Researcher: The target is the XRE-family helix-turn-helix domain of a DNA-binding transcriptional regulator from Oceanospirillaceae, and the binder is an antibody Fv.

Target sequence: MGMSISVSEKIRAIRDSEGMGRKAFADKLGISQRTLESIENKGTDPSSSILKAICKGYPAYTFWLTLDTVNPEIGQISPELKETASEYGKTGTDTE

Starting design: VH: QVQLQESGPGLVAPSQSLSITCTVSGFSLTSHGVNWVRQPPGKGLEWLGMILSSGGTYYNSALKSRLSISKDNSKSQVFLKMNSLHTDDTARYYCARINGIKTDYWGQGTTVTVSS VL: DIVLTQSPASLSASVGETVTITCRASGNVNKILAWYQQKQGKSPQLLVYYADNLEDGVPSRFSGSGSGTQYSLKINSLQPDDFGSYYCQHQLNGVTFGGGTKLEIK

Here is the predicted structure of the unmutated complex.
Amino acid sequence: MGMSISVSEKIRAIRDSEGMGRKAFADKLGISQRTLESIENKGTDPSSSILKAICKGYPAYTFWLTLDTVNPEIGQISPELKETASEYGKTGTDTE
Amino acid sequence: QVQLQESGPGLVAPSQSLSITCTVSGFSLTSHGVNWVRQPPGKGLEWLGMILSSGGTYYNSALKSRLSISKDNSKSQVFLKMNSLHTDDTARYYCARINGIKTDYWGQGTTVTVSS
Amino acid sequence: DIVLTQSPASLSASVGETVTITCRASGNVNKILAWYQQKQGKSPQLLVYYADNLEDGVPSRFSGSGSGTQYSLKINSLQPDDFGSYYCQHQLNGVTFGGGTKLEIK
Repeated sequence: MGMSISVSEKIRAIRDSEGMGRKAFADKLGISQRTLESIENKGTDPSSSILKAICKGYPAYTFWLTLDTVNPEIGQISPELKETASEYGKTGTDTE
Repeated sequence: QVQLQESGPGLVAPSQSLSITCTVSGFSLTSHGVNWVRQPPGKGLEWLGMILSSGGTYYNSALKSRLSISKDNSKSQVFLKMNSLHTDDTARYYCARINGIKTDYWGQGTTVTVSS
Repeated sequence: DIVLTQSPASLSASVGETVTITCRASGNVNKILAWYQQKQGKSPQLLVYYADNLEDGVPSRFSGSGSGTQYSLKINSLQPDDFGSYYCQHQLNGVTFGGGTKLEIK
């Protein structure tokens, strides 16, 4: 059974998977921390300019964030795939 | 040498809560996430939820209101809690390692029977 | 949400036969599809990932194929050890399993 998650939840998941606090994430992307807090805590839909900023700063999540899909063969991933993204399309060997 | 081991209560009364612990070895919970999957007797596999290495969680939407997954990285433990048990929750419960798009190592599972 | 429909639900076959199990996705899963084998009383074991990559240690008589919404697992020259249940699986924001295919000795 596949799962649906909101754009707001995806933005938080990207930030968490990249190990960033809200201020650092907002500063890197040139967006307002207050706007990011509203998106993440209140579920406010991001504007197109906010989505564009995130996709420009973290292009590997573009398909996931905007199209609800991934394509690891061309480097388009979700947080679920981040741990093995560089190994995708090969054996998928565990590097531990 | 990757291993996962589930530990649960065995028998639980309806309306009570289920707690299962998954203890892992041979890898770090900061590097790999964990899936929870159950299988009622004679039936197929049902995904319950996952916790990613980052701590992010996803849940089966049909069960989300009753489920909570958490972990303690330093103890190498992942926790599944399910509230408001029904007899239909009788199943073998597995934890399994996430490795990208693979679920490659599975515990042996622990049987939970929900009965009065 | 993606739904995986496996067919057949059960299948009887003899040792030495070749069988094919199918998995249909309700939408394009971009080869993010795995196959698991579960023998009676045992945990599931990964056979195939990314539609057609064989996990280490899995006999070459197993093979996966497919793209888009249609996927198959083929088992050539069935052995006694191959009888059990088979599940397809997709992962995107969580996991979904197919309903399973029980492979029984004829």

How does it sit?

Modeller: Every structure and binding effect here is a computed prediction rather than a measurement. H: and L: mark the heavy and light chains, each numbered sequentially, and unprefixed residues are the target's.

CDR-H2 covers the helical Pro79 and Glu80 and hydrogen-bonds to Glu83 just beyond them, while CDR-H3 rests on Leu81 and Thr84. The light chain lies along the loop from Thr69 to Glu73, with CDR-L3 also reaching Ile5, Trp64 and Glu80. This design is our first baseline.

Researcher: What happens with H:Arg97Gln in CDR-H3 and L:Asn93Arg in CDR-L3?

Modeller: The candidate comes out behind in the prediction, with no reliable pose. H:Arg97 has no steady target contact, but L:Asn93 packs against Ile5 and Trp64 and hydrogen-bonds to Trp64 and Glu80. A long arginine may not fit there.

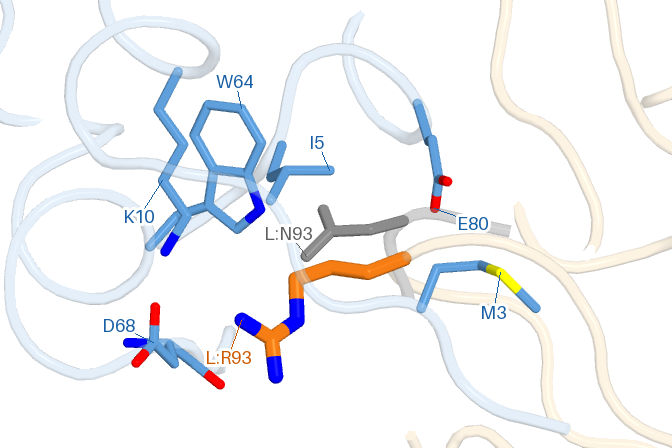
L:Asn93Arg overlaid on the baseline pose near Ile5, Trp64 and Glu80, with the old side chain gray, the new one orange and target residues blue. The close-ups each come from a single predicted structure, whose polar contacts are dashed; the text follows the consensus of the predictions, so the two can differ.

Researcher: And H:Tyr58Ala in CDR-H2 with L:Ile32Trp in CDR-L1?

Modeller: They are predicted to weaken binding, and the placement becomes uncertain. Alanine probably cannot cover Ile5 and Glu80 as the tyrosine does, while tryptophan may crowd Val70 and Pro72, where the isoleucine sits.

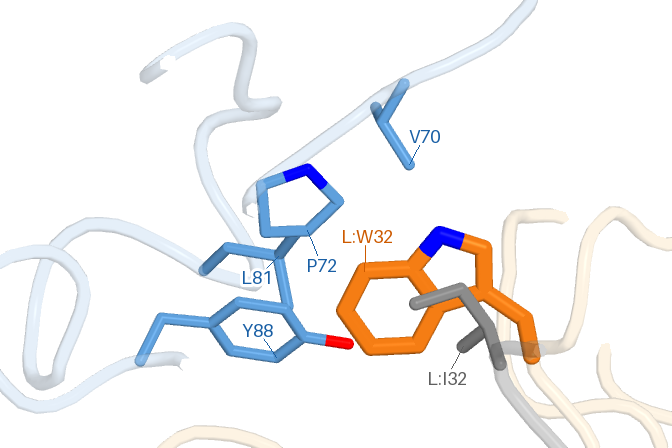
L:Ile32Trp overlaid on the baseline pose beside Val70, Pro72 and Tyr88.

Researcher: How about H:Ser54Ile in CDR-H2 and L:Thr96His in CDR-L3?

Modeller: This pair is predicted to be harmful. H:Ser54 grazes Asp16, an unpromising partner for a hydrophobic side chain, and L:Thr96 lies against Met1. Without a dependable new pose, the cause stays open.

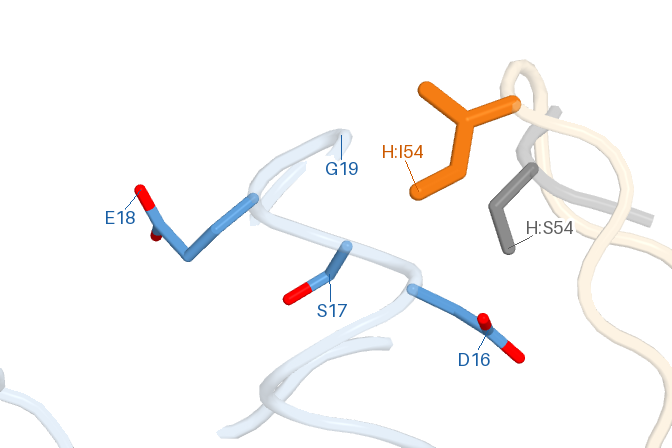
H:Ser54Ile with Asp16, Ser17 and Glu18.

Researcher: What do H:Phe27Ile in CDR-H1 and H:Ser53Val in CDR-H2 do?

Modeller: They are predicted to be harmless but bring no clear gain, so the baseline stays. Neither residue at H:27 steadily touches the target. Valine lacks the hydroxyl of H:Ser53, yet packs on Glu83 and hydrogen-bonds to it through the backbone. H:Ser54 also bonds to Glu83 and L:Leu92 meets Thr69, perhaps offsetting the loss of contact between H:Leu52 and Pro79.

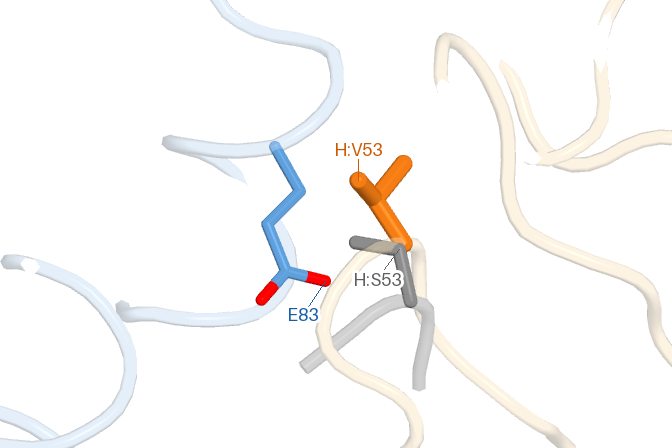
H:Ser53Val beside Glu83.

Researcher: Take H:Asn99Phe in CDR-H3 with L:Leu92Tyr in CDR-L3.

Modeller: The prediction puts that candidate behind. The original residues rest on Thr84 and Val70, respectively. Aromatic rings may be too bulky against these loops, though no trustworthy pose emerges to show it.

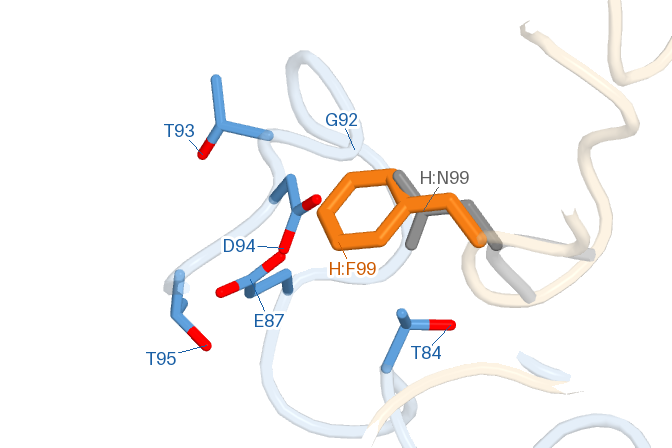
H:Asn99Phe overlaid on the baseline pose near Thr84 and Glu87.

Researcher: What about H:Leu52Trp and H:Tyr59Asn, both in CDR-H2?

Modeller: Predicted binding weakens, and the docking is unresolved. H:Leu52 fits against Pro79 and Glu80, where tryptophan could push the helix away. H:Tyr59 only brushes Met3, but its replacement may matter too.

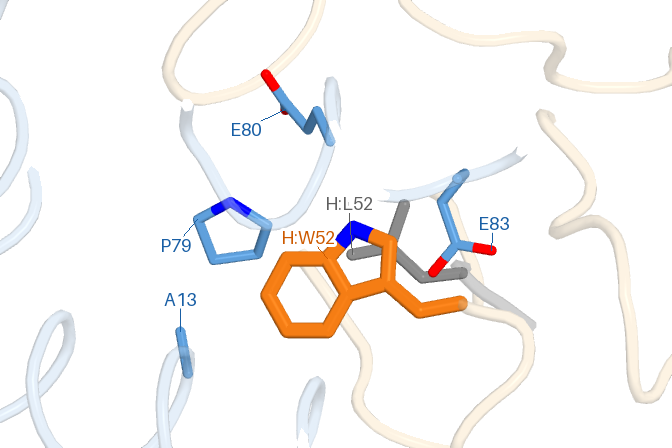
H:Leu52Trp with Ala13, Pro79, Glu80 and Glu83.

Researcher: Suppose H:Tyr58Ala is paired with H:Ile101Thr in CDR-H3.

Modeller: It comes out behind in the prediction, without a settled pose. Both replacements remove hydrophobic surface, from residues facing Ile5 and Glu80 in the first case and Leu81 in the second. Alanine at H:58 is now suspect, although neither of its candidates isolates it.

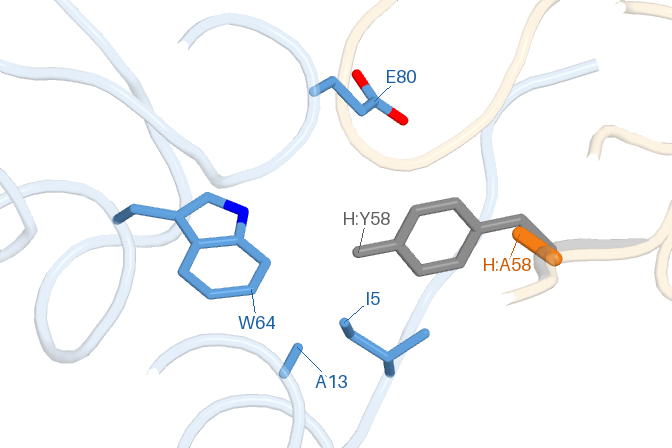
H:Tyr58Ala overlaid on the baseline pose near Ile5, Trp64 and Glu80.

Researcher: And H:Asn99Thr with L:Gly94Tyr in CDR-L3?

Modeller: The combination is predicted to be harmful and cannot be placed reliably. Threonine alters the residue facing Thr84. L:Gly94 hydrogen-bonds to Glu80 through its backbone, a close approach that a tyrosine ring could obstruct.

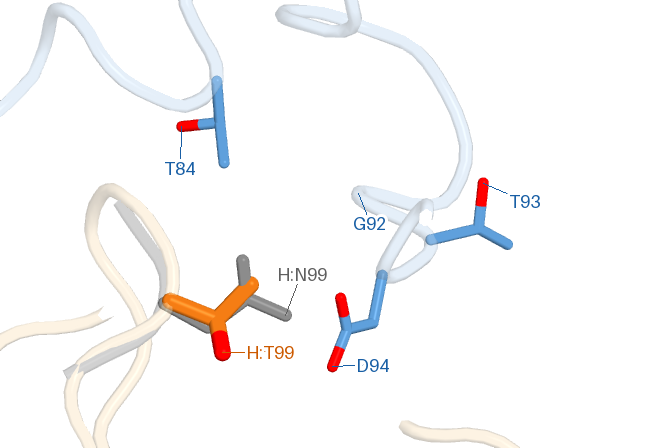
H:Asn99Thr overlaid on the baseline pose near Thr84.

Researcher: How does H:Ser53Asn fare with the framework replacement L:Tyr49Leu?

Modeller: It falls behind in the prediction, with an uncertain pose. Asparagine can donate hydrogen bonds, but its extra length may spoil the serine's bond to Glu83. L:Tyr49 has no stable target contact, so the contacts cannot explain any part it plays.

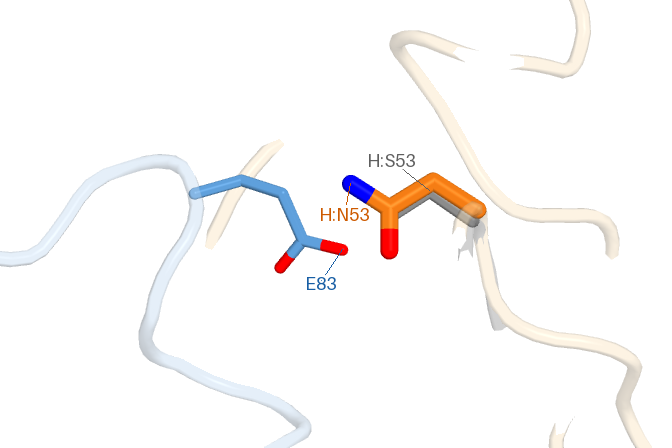
H:Ser53Asn overlaid on the baseline pose beside Glu83.

Researcher: What of H:Tyr58Met with H:Gly100Gln in CDR-H3?

Modeller: Together they are predicted to weaken binding, and no clear arrangement emerges. Flexible methionine may cover Ile5 and Glu80 less well. H:Gly100 skims Glu80, Leu81 and Thr84, perhaps leaving little room for a side chain.

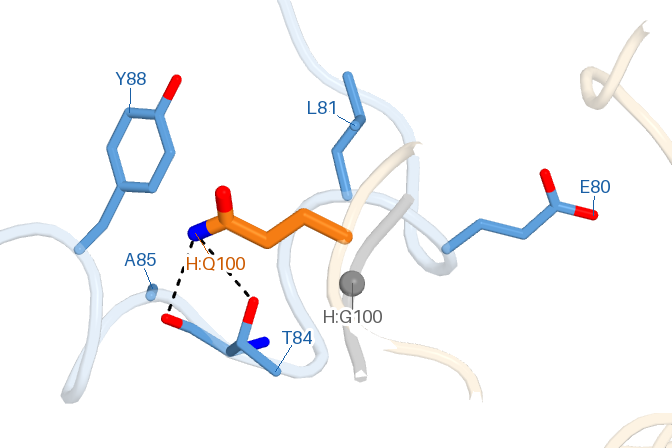
H:Gly100Gln among Glu80, Leu81, Thr84 and Tyr88.

Researcher: And H:Ser28Ala in CDR-H1 with H:Ser53Phe?

Modeller: These are predicted to be harmful, leaving the pose in doubt. H:Ser28 makes no lasting target contact, so suspicion falls on the large ring replacing a hydrogen-bond donor at Glu83. Valine is tolerated there, which suggests that size matters.

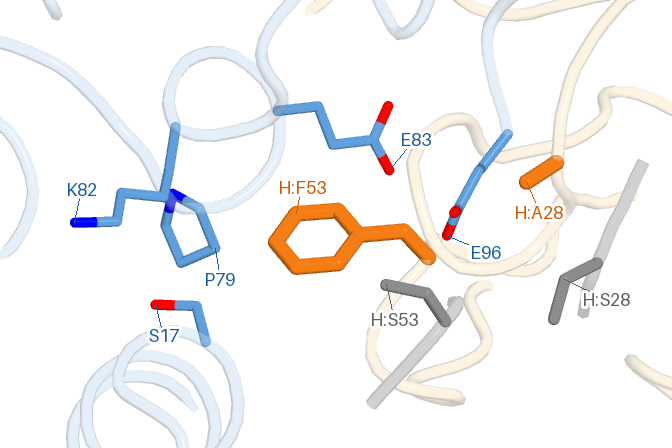
H:Ser53Phe and H:Ser28Ala, with Pro79, Lys82 and Glu83 drawn.

Researcher: What comes of H:Ile101Gly with L:Gln91Arg in CDR-L3?

Modeller: This candidate comes out ahead in the prediction and becomes the baseline. L:Gln91 only grazes Glu80 and Leu81, whereas the positively charged arginine forms a salt bridge with Glu80. Glycine gives up the packing on Leu81 for a backbone hydrogen bond to Tyr88.

The pose shifts, so that H:Ile98 packs on Glu80 and Glu83 and the H:Gly100 backbone bonds to that of Glu83. H:Tyr58 leaves Glu80, and L:Asn93 loses its bonds to Trp64 and Glu80. Charge pairing and a closer approach plausibly outweigh those losses, but neither replacement can take sole credit.

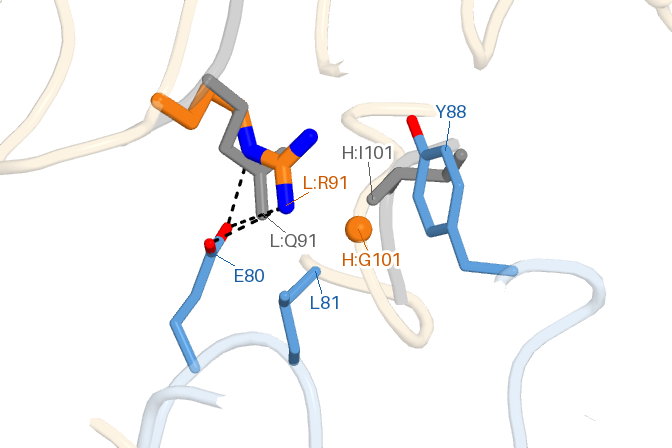
H:Ile101Gly and L:Gln91Arg with Glu80, Leu81 and Tyr88.

Researcher: From there, what do H:Gly101Phe and L:Ile32Tyr do?

Modeller: They are predicted to weaken binding sharply, with no credible pose. The H:Gly101 backbone bonds to Tyr88, and L:Ile32 now packs on that same residue as well as Val70 and Pro72. Adding rings on both sides probably overcrowds it.

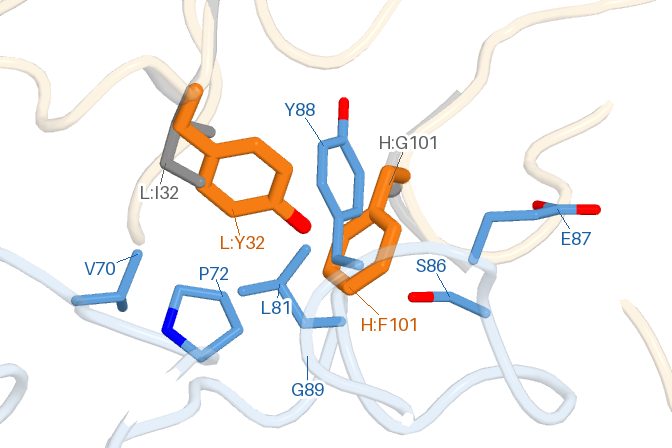
H:Gly101Phe and L:Ile32Tyr overlaid on the baseline pose near Val70, Pro72, Leu81 and Tyr88.

Researcher: How about H:His32Tyr in CDR-H1 with H:Tyr58Leu?

Modeller: The prediction puts this candidate far ahead, and it becomes the baseline. Tyrosine at H:32 packs on Thr84, as histidine does. At H:58, contact with Ile5 and Ala13 gives way to contact with Ile5, Glu9 and Trp64. The H:Tyr59 backbone gains a hydrogen bond to Glu9, and H:Ser61 packs on Met3 and bonds to its backbone.

Compact, branched leucine may let this edge settle closer while still filling the hydrophobic patch. The contact changes cluster around it, though H:Tyr32 may contribute too.

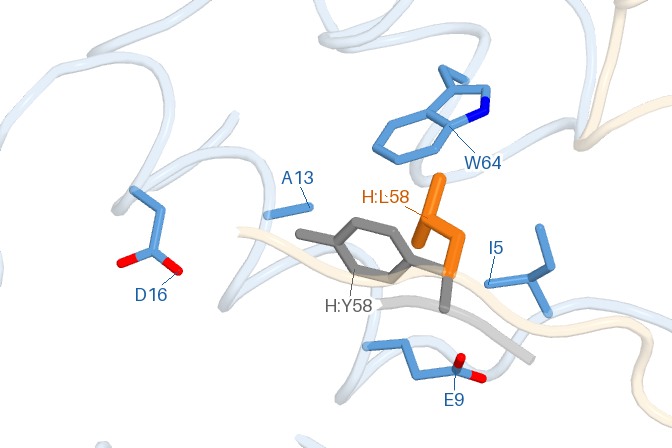
H:Tyr58Leu with Ile5, Glu9, Ala13 and Trp64.

Researcher: And H:Gly101Ile with L:Leu92Gly?

Modeller: That pair is predicted to be very harmful, and the placement turns unreliable. H:Gly101 now lightly touches Glu80, Leu81 and Tyr88, and the shifted pose may have no room for the original isoleucine. L:Leu92 only skims Trp64 and Asp68 through Val70, but glycine could loosen CDR-L3.

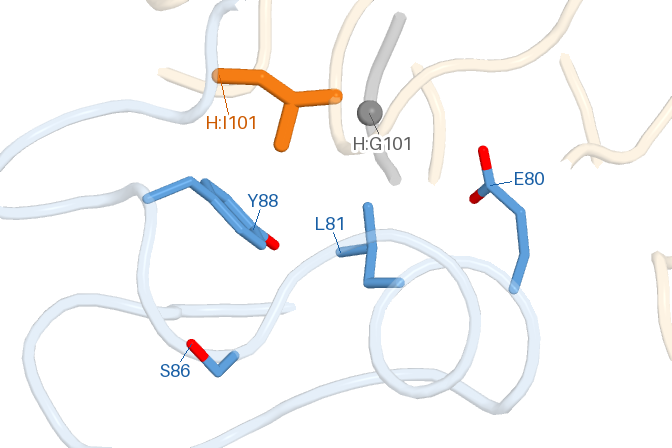
H:Gly101Ile near Glu80, Leu81 and Tyr88.

Researcher: What happens with H:Ser53Gly and H:Leu58Met?

Modeller: Predicted binding weakens greatly, and the pose moves. Glycine retains none of the serine's bonding to Glu83, while methionine leaves Ile5, Glu9 and Trp64 and merely brushes Ile74. H:Gly33 and H:Leu52 also lose Glu83, and H:Ser61 loses its bond to Met3. Both ends of CDR-H2 appear to slip, so the blame cannot be divided.

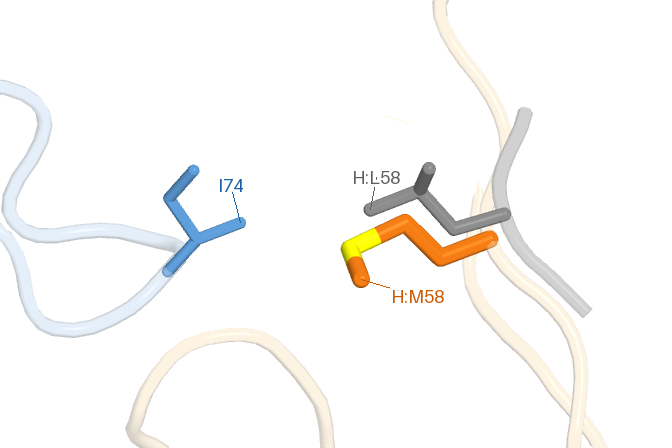
H:Leu58Met near Ile74, with the old binder overlaid on the new pose.

Researcher: What about H:Ile98Leu in CDR-H3 with L:Asn93His?

Modeller: It comes out far behind in the prediction, with no convincing pose. H:Ile98 packs on Glu80 and Glu83, and leucine branches differently. L:Asn93 now hydrogen-bonds to Lys10 and rests on Asp68, a geometry histidine may not reproduce. Either could upset a close fit.

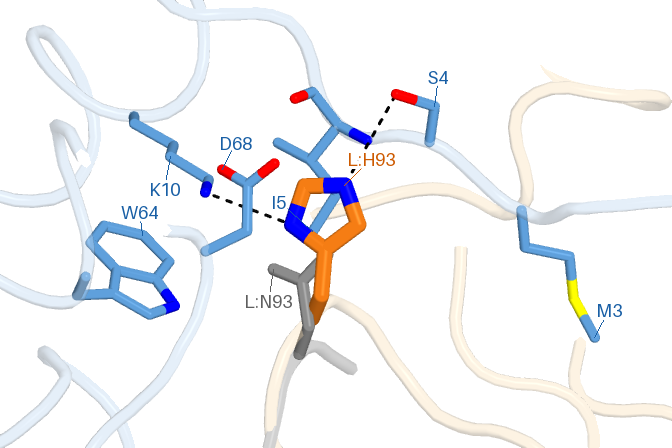
L:Asn93His with Lys10, Trp64 and Asp68.

Researcher: Which design is best overall?

Modeller: The one carrying H:His32Tyr, H:Tyr58Leu, H:Ile101Gly and L:Gln91Arg. It is far ahead of the start in the prediction, and its interface is modelled with confidence.

Final design: VH: QVQLQESGPGLVAPSQSLSITCTVSGFSLTSYGVNWVRQPPGKGLEWLGMILSSGGTLYNSALKSRLSISKDNSKSQVFLKMNSLHTDDTARYYCARINGGKTDYWGQGTTVTVSS VL: DIVLTQSPASLSASVGETVTITCRASGNVNKILAWYQQKQGKSPQLLVYYADNLEDGVPSRFSGSGSGTQYSLKINSLQPDDFGSYYCQHRLNGVTFGGGTKLEIK

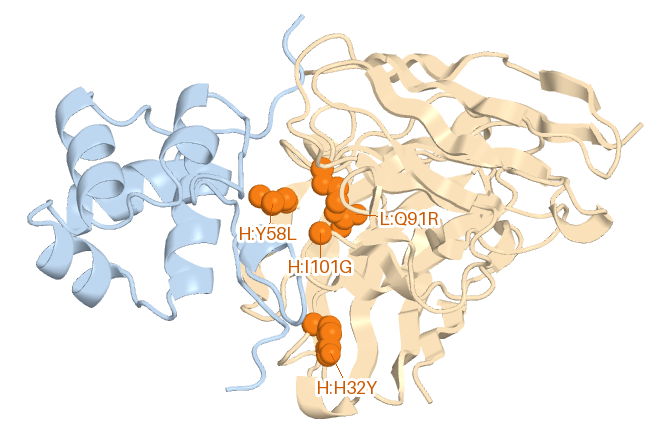
The whole final complex, with the target pale blue, the binder pale orange and side chains that differ from the start as orange spheres.

Researcher: So what does this target want from a binder?

Modeller: The predictions favor a close fit around Glu80 and Glu83. At Glu80, that means a positive charge from L:Arg91 and hydrophobic packing from H:Met50, H:Leu52 and H:Ile98. Glu83 takes hydrogen bonds from a small H:Ser53 and the H:Gly33 backbone, while H:Tyr32 covers neighboring Thr84.

On one flank, they favor a branched aliphatic H:Leu58 against Ile5 and Trp64, with H:Lys64 forming a salt bridge to Glu9 and the L:Asn93 amide meeting Lys10. On the other, L:Ile32 and L:Tyr50 pack around Tyr88 and reach Pro72 and Glu73, respectively, with glycine at H:101 apparently leaving room.

Because the replacements come in pairs, the warnings are inferences. The predictions disfavor large rings at H:52, H:53 and L:32, added bulk at H:100 and L:94, and a side chain at H:101 once L:Arg91 is present. They also argue against alanine or methionine at H:58, and against stripping H:53 down to glycine.